# A minibinder interface on ferrous iron transport protein A

The binder covers a surface of *Sphingomonas* ferrous iron transport protein A where strands present aliphatic and aromatic side chains, bordered by loops that carry tyrosines and charged residues. The starting design, a minibinder of 73 residues, meets it mainly with its first two strands and first helix.

Target sequence: MHDADALLDRPRELGARTSVCRADGTDVPVRLRLLGYDNCEFESDYPFAIGDRVSIRLYRMGYIRARVTVRQGNVVEAEFVKDCPV

Starting binder sequence: SSSEYARVTLEKGGKRLEIAFPKKNVASESDAEELLQLFIGEDFEVEKKREGNIRRYIFRSKSGDVVRIIIED

Backbone model:
Amino acid sequence: MHDADALLDRPRELGARTSVCRADGTDVPVRLRLLGYDNCEFESDYPFAIGDRVSIRLYRMGYIRARVTVRQGNVVEAEFVKDCPV
Amino acid sequence: SSSEYARVTLEKGGKRLEIAFPKKNVASESDAEELLQLFIGEDFEVEKKREGNIRRYIFRSKSGDVVRIIIED
């Protein structure tokens, strides 16, 4: 995913190490590559499966709920779940 | 909301992104400004409005972009 509409309209290498929380509560360390308005990409050796529901940890302990849509090698794309109640 | 988290919504053009942040991390004006700087990277004019548990920030850049950040406590 190479979304030119990244969150701040400044697609840049985030490179940030953070975590992705799986539905079962497991925190998986990842490297967040890109953050768009509708989806994101992250790197991980963990075998995420297409359809997995996850929470993407962000700056200042923020999170976004998402669903894994693509996995290619260790690069994972996830689509954000819109209108999710807090 | 009585939850531990606030809903932060960013809107730009026809795009919308919702992020949940711990209320304590977006409670003060300083915290909110830092969050705004993370999402807004240029000079801007700011309109601030608070209605109960909702804070609204409308940023208008010199280039004409409008970004709305809505924090629902």

All structures and outcomes described here are computed, and confirming them would take experiments. Each variant is made from the best design so far, called the parent, and is compared with it.

## The binder's strands and neighboring helix

The first variant combines K12A, G13E and A20Y. In the parent, Lys12 grazes the target's Tyr37, Gly13 has no steady contact, and Ala20 in the second strand lies against the target's Tyr63, with a hydrogen bond joining their backbones. The variant is inferior by the score. It cannot be placed reliably on the target, so no contact identifies the replacement responsible.

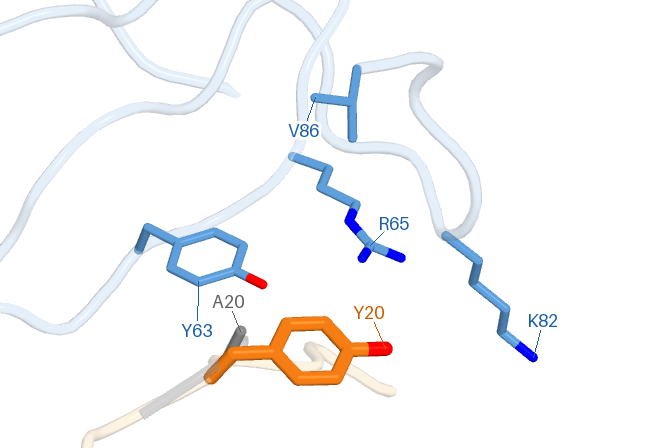
A20Y is shown with the old side chain in gray, the new one in orange, and target residues Tyr63, Arg65, Lys82 and Val86 in blue. Throughout, dashed lines are the polar contacts of just the one model drawn; the text counts only contacts that most of the models share.

S3G and Y5I alter the start of the binder chain, where Ser3 brushes the target's Val86 and Tyr5 rests against its Tyr63 and Val86. By the score, this pair is inferior to the parent. The binding position is uncertain, though isoleucine may cover less of this patch than an aromatic ring does.

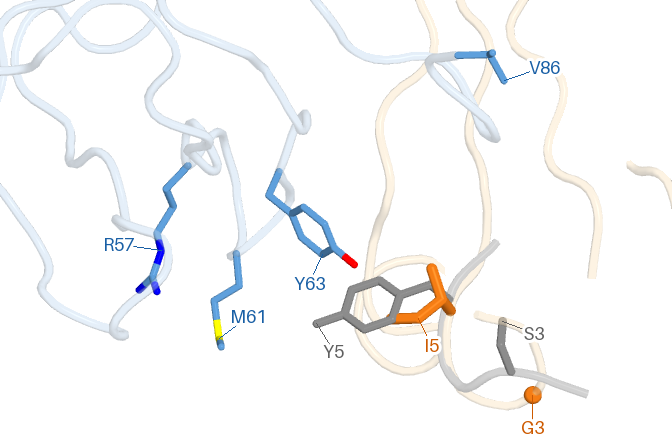
Y5I and S3G appear with target residues Arg57, Met61, Tyr63 and Val86.

I19M and F39T change two hydrophobic contacts. Ile19 in the second strand sits against the target's Leu58, Gly62 and Ile64, while Phe39 in the helix meets the target's Leu8. The result is far inferior by the score, and no dependable complex emerges. Flexible methionine may fit less snugly than branched isoleucine, and threonine gives up much of the nonpolar surface of phenylalanine.

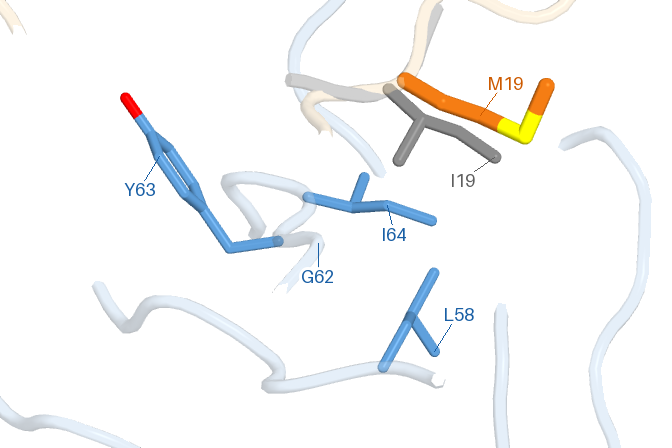
I19M is laid onto the parent's pose beside target residues Leu58, Gly62, Tyr63 and Ile64.

The next variant pairs L17H with A20Y. Leu17 contacts the target's Leu7, Tyr37, Ile64 and Phe80, and Ala20 pairs with the target's Tyr63. This combination proves far inferior by the score. Its contacts are unresolved, but a polar histidine would plausibly be costly in such nonpolar surroundings.

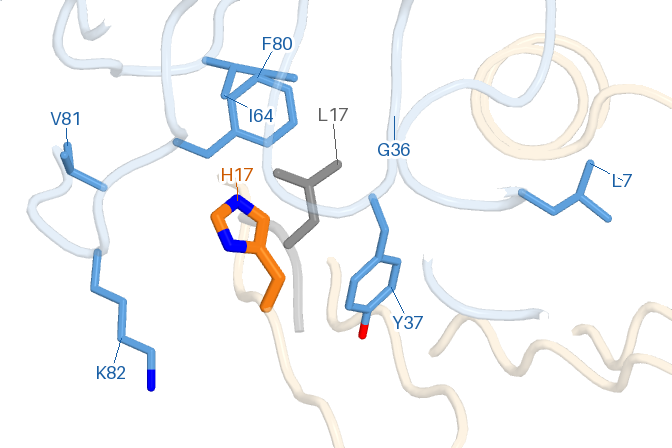
L17H is shown among target residues including Leu7, Tyr37, Ile64 and Phe80.

K15S, A20L and L38P span the second strand and helix. Lys15 touches the target's Tyr37 and forms a salt bridge with its Asp5, while Ala20 and Leu38 meet the target's Tyr63 and Tyr59, respectively. The score marks the variant as far inferior, and its placement is unreliable. Proline may disrupt the helix, although that effect cannot be separated from the lost charge or the larger side chain at position 20.

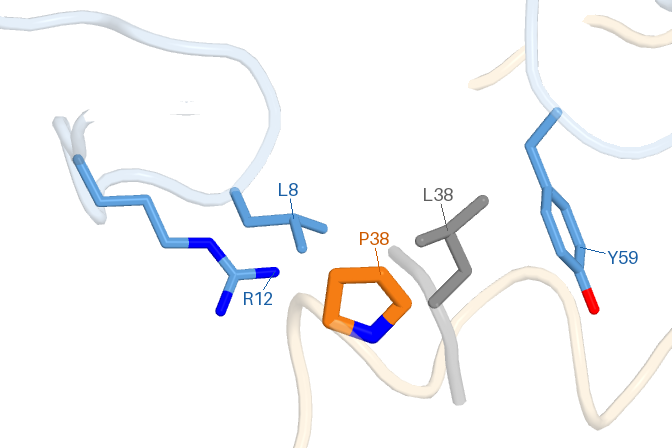
L38P is overlaid on the parent's pose with target residues Leu8, Arg12 and Tyr59.

L17H is then combined with E34R. Leu17 occupies the nonpolar patch around the target's Phe80, and Glu34 in the helix forms a salt bridge with the target's Arg60. This variant is also far inferior by the score, with no settled position on the target. Histidine may again be mismatched, and the charge reversal would set arginine against arginine.

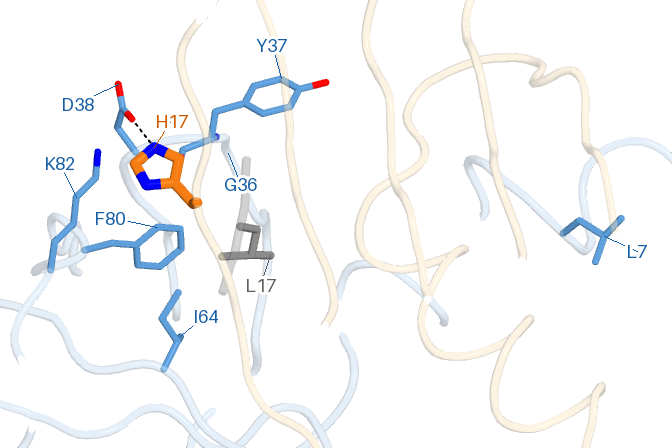
L17H appears near target residues including Tyr37, Asp38, Ile64 and Phe80.

Another variant joins A20Y to G41S. Ala20 offers the target's Tyr63 a backbone bond and a methyl side chain, and Gly41, in a loop, just reaches the target's Arg10. The variant is superior by the score and becomes the parent.

Tyr20 keeps the backbone bond, lies against the target's Tyr63 and Arg65, and hydrogen bonds to its Asp83. Ser41 has no steady partner. Elsewhere, binder Lys15 gains a salt bridge to the target's Asp38, while binder Asp31 loses one to the target's Arg60. The broader reach of tyrosine is a plausible benefit, but neither replacement is isolated. The earlier variants containing A20Y may have suffered from their other replacements.

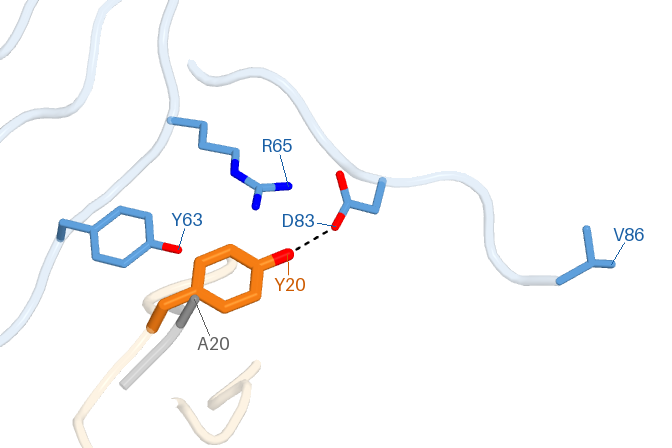
A20Y is shown with target residues Tyr63, Arg65, Asp83 and Val86.

## The loops and the rim of the strand pairing

E42Y and D43T remove two acidic side chains from a binder loop, neither in steady contact with the target. By the score, the result is inferior to the new parent. Tyr42 and Thr43 also find no lasting partner, so the contacts do not explain the difference.

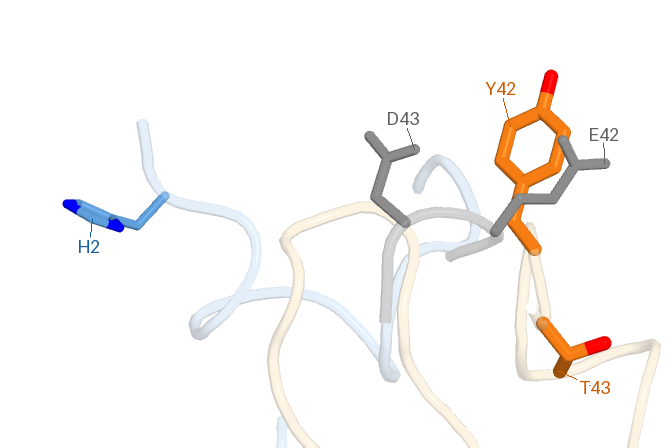
E42Y and D43T are drawn with target residue His2.

K12M, Y20E and Q37D come next. Lys12 now rests against the target's Tyr37, Tyr20 engages the target's Tyr63, Arg65 and Asp83, and binder Gln37 has no consistent contact. The variant is far inferior by the score and yields no trustworthy arrangement. Glutamate at position 20 would remove the ring and bring negative charge near the target's Asp83, which may contribute.

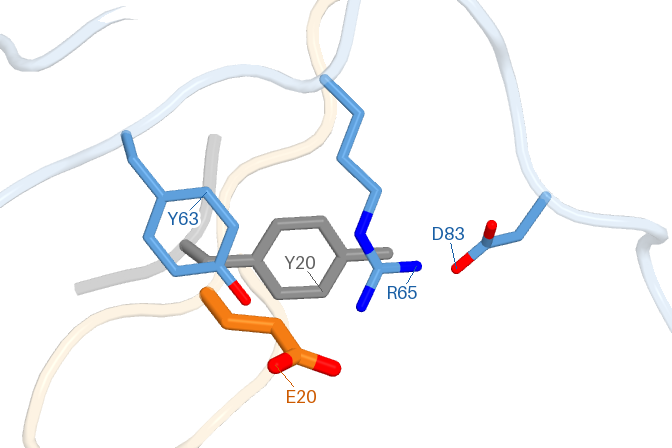
Y20E is laid onto the parent's pose beside target residues Tyr63, Arg65 and Asp83.

L10M, E18R and Y20H affect both contacting strands. Leu10 lightly touches the target's Leu7 and Tyr37, and Tyr20 covers the target's Tyr63 and Arg65. Glu18 meets the target's Lys82 and hydrogen bonds to the backbone of its Asp83, despite their like charges. The score rates this variant inferior. With its placement uncertain, the cause is unclear, and any relief of charge repulsion is apparently not enough in this combination.

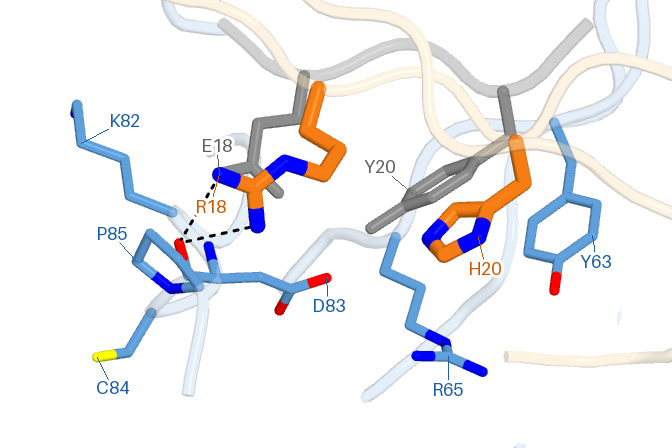
Y20H and E18R appear with target residues including Tyr63, Arg65, Lys82 and Asp83.

G13E and E18F replace Gly13, which has no steady partner, and Glu18, which contacts the target's Lys82 and Asp83. The pair is inferior by the score. Glu13 gains no stable contact, while Phe18 lies along the target's Lys82, Asp83 and Cys84. In this parent, a ring against a largely charged stretch may not repay the lost hydrogen bond.

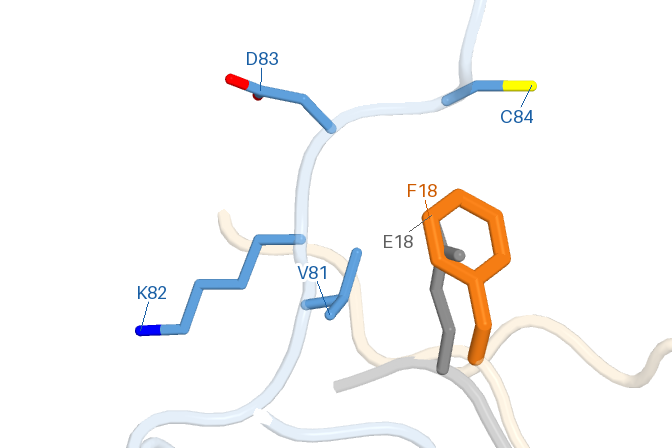
E18F is shown beside target residues Val81, Lys82, Asp83 and Cys84.

S41D and D65R change a loop serine and a fifth-strand aspartate, both without regular target contact. This variant is inferior by the score as well. Both new residues skim the target's Asp9, and binder Asp31 regains its salt bridge with the target's Arg60. Repulsion between the new aspartate and the target's Asp9 is possible, but such light contacts offer no firm explanation.

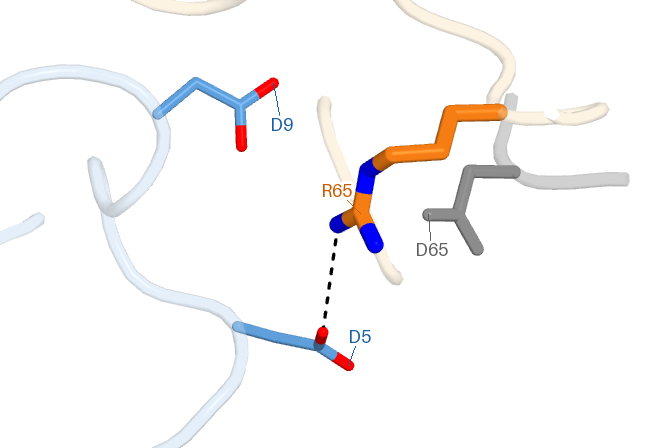
D65R is shown near target residues Asp5 and Asp9, with the parent laid onto the variant's pose.

## The surface between the target's Tyr37 and Met61

K12A, L17A and F21M reduce the size of three strand residues. Lys12 touches the target's Tyr37, Leu17 contacts the target's Tyr37, Ile64 and Phe80, and Phe21 lies over the target's Gly62. The variant is far superior by the score, and all three replacements carry forward.

Ala12 retains the contact with the target's Tyr37. Ala17 forms a backbone-to-backbone hydrogen bond with that tyrosine and still touches the target's Phe80. Met21 meets the target's Met61, as do binder Asn25 and Glu34, although binder Pro22 loses that contact and binder Lys15 loses its salt bridge to the target's Asp38. Smaller side chains may let the backbones approach more closely, which bulky histidine at position 17 would not allow. The share of each replacement is unknown.

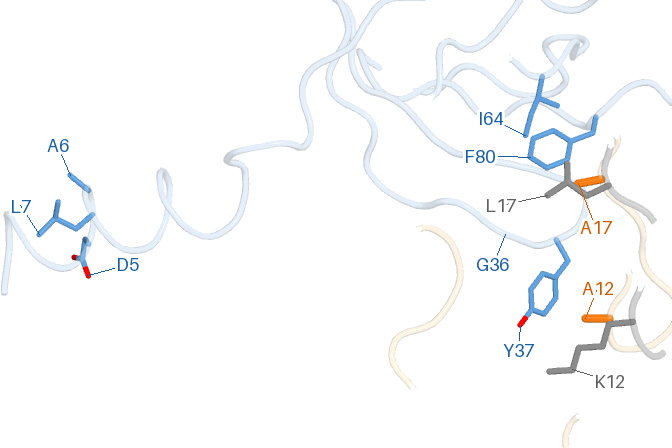
L17A and K12A appear with target residues including Leu7, Tyr37, Ile64 and Phe80.

R16I and E34Y replace two charged residues in this parent, where Arg16 contacts the target's Lys82 and Glu34 the target's Met61. By the score, the outcome is far inferior, and the complex is poorly defined. These positions may suit flexible polar side chains, though the earlier variant containing E34R suggests that this alone is no guarantee.

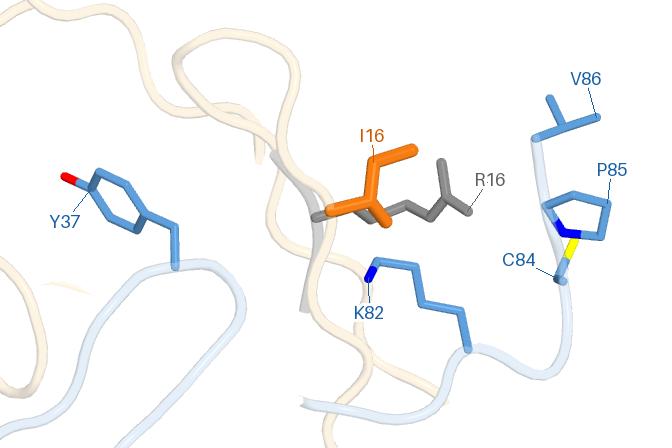
R16I is overlaid on the parent's pose with target residues including Lys82, Cys84 and Pro85.

G13E and E18F are now applied to the current parent. Gly13 still lacks a steady contact, and Glu18 touches the target's Lys82 and Asp83, bonding to the latter's backbone close to its negative charge. Here the pair is superior by the score and is kept.

Glu13 rests against the target's Tyr37, while Phe18 only brushes the target's Tyr63, Ile64, Val81 and Val86. The opposite outcomes of the same pair show that its value depends on the parent. The intervening replacements may bring the binder's loop within reach of the target's Tyr37 and let the ring turn away from the charged stretch.

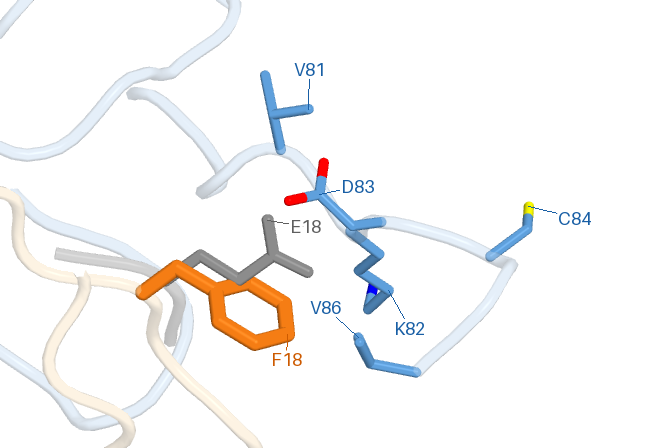
E18F is drawn with target residues Val81, Lys82, Asp83, Cys84 and Val86.

R7L, L35H and L38I alter the first strand and helix. Arg7 grazes the target's Val86, Leu35 contacts the target's Met61, and Leu38 sits against the target's Leu58, Tyr59 and Met61. The score places this variant far inferior to the parent. No reliable geometry is obtained, but histidine would add polarity to a nonpolar contact, and isoleucine is less suited to a helix than leucine.

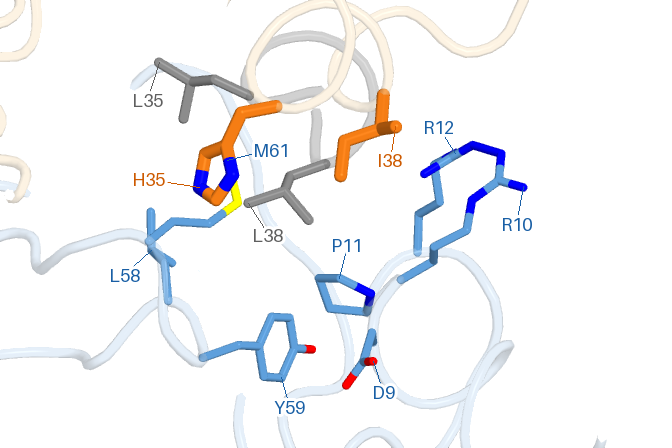
L38I and L35H are laid onto the parent's pose near target residues including Arg12, Leu58, Tyr59 and Met61.

I19A, Q37I and V67N form a further variant. Ile19 lies against the target's Leu58 and Ile64, the backbone of Gln37 hydrogen bonds to the target's Arg12, and Val67 has a marginal contact with the target's Tyr37. The result is far inferior by the score, with no convincing placement. Alanine may leave a hydrophobic gap at position 19, and asparagine may disturb the binder's own sheet.

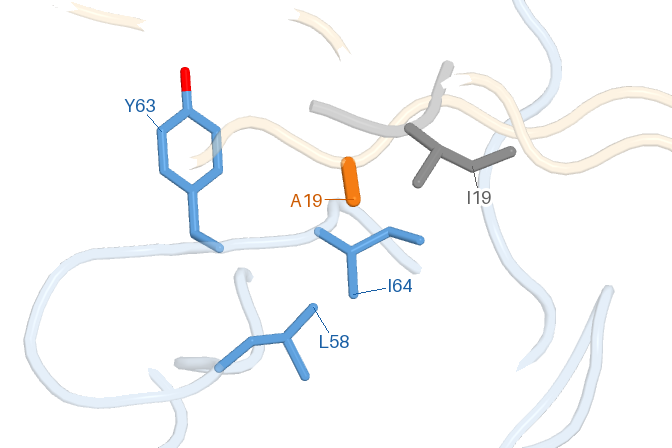
I19A is shown with target residues Leu58, Tyr63 and Ile64.

## The interface as a whole

The best design carries K12A, G13E, L17A, E18F, A20Y, F21M and G41S. It is far superior to the starting design by the score, and its interface is predicted with confidence.

Final binder sequence: SSSEYARVTLEAEGKRAFIYMPKKNVASESDAEELLQLFISEDFEVEKKREGNIRRYIFRSKSGDVVRIIIED

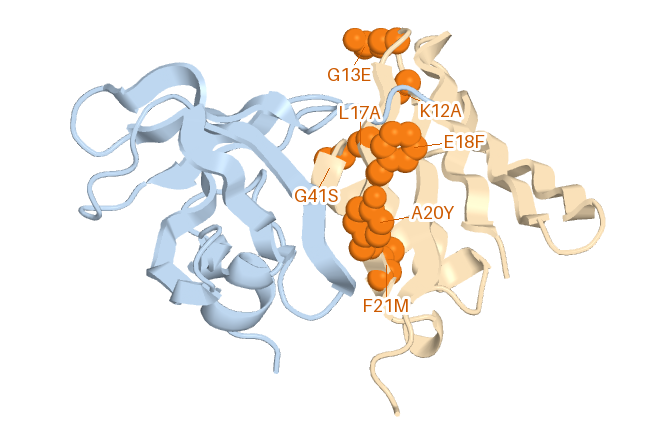
The final complex shows the target in pale blue and the binder in pale orange, with side chains that differ from the start as orange spheres.

The predictions favor a binder whose second strand pairs with the backbone of the target's Tyr63. Along that strand, they favor tyrosine at 20 over the target's Tyr63 and Arg65, branched isoleucine at 19 against its Leu58 and Ile64, a small residue at 17 beside its Phe80, and methionine at 21 against its Met61. Binder Tyr5 also covers the target's Tyr63, while binder Leu10, Ala12, Glu13 and Lys15 gather around the target's Tyr37. In the helix, nonpolar Leu35 and Leu38 cover the patch around the target's Met61, and Phe39 meets the target's Leu35, Gly36 and Tyr37.

The predictions disfavor variants that put histidine at binder position 17 or 35, place proline in the helix, or give up Ile19, Tyr20 or Glu34. Glu13 and Phe18 are favored only once positions 12, 17 and 21 have changed. Because every variant carries several replacements, these preferences are inferences from combinations and may shift with the parent.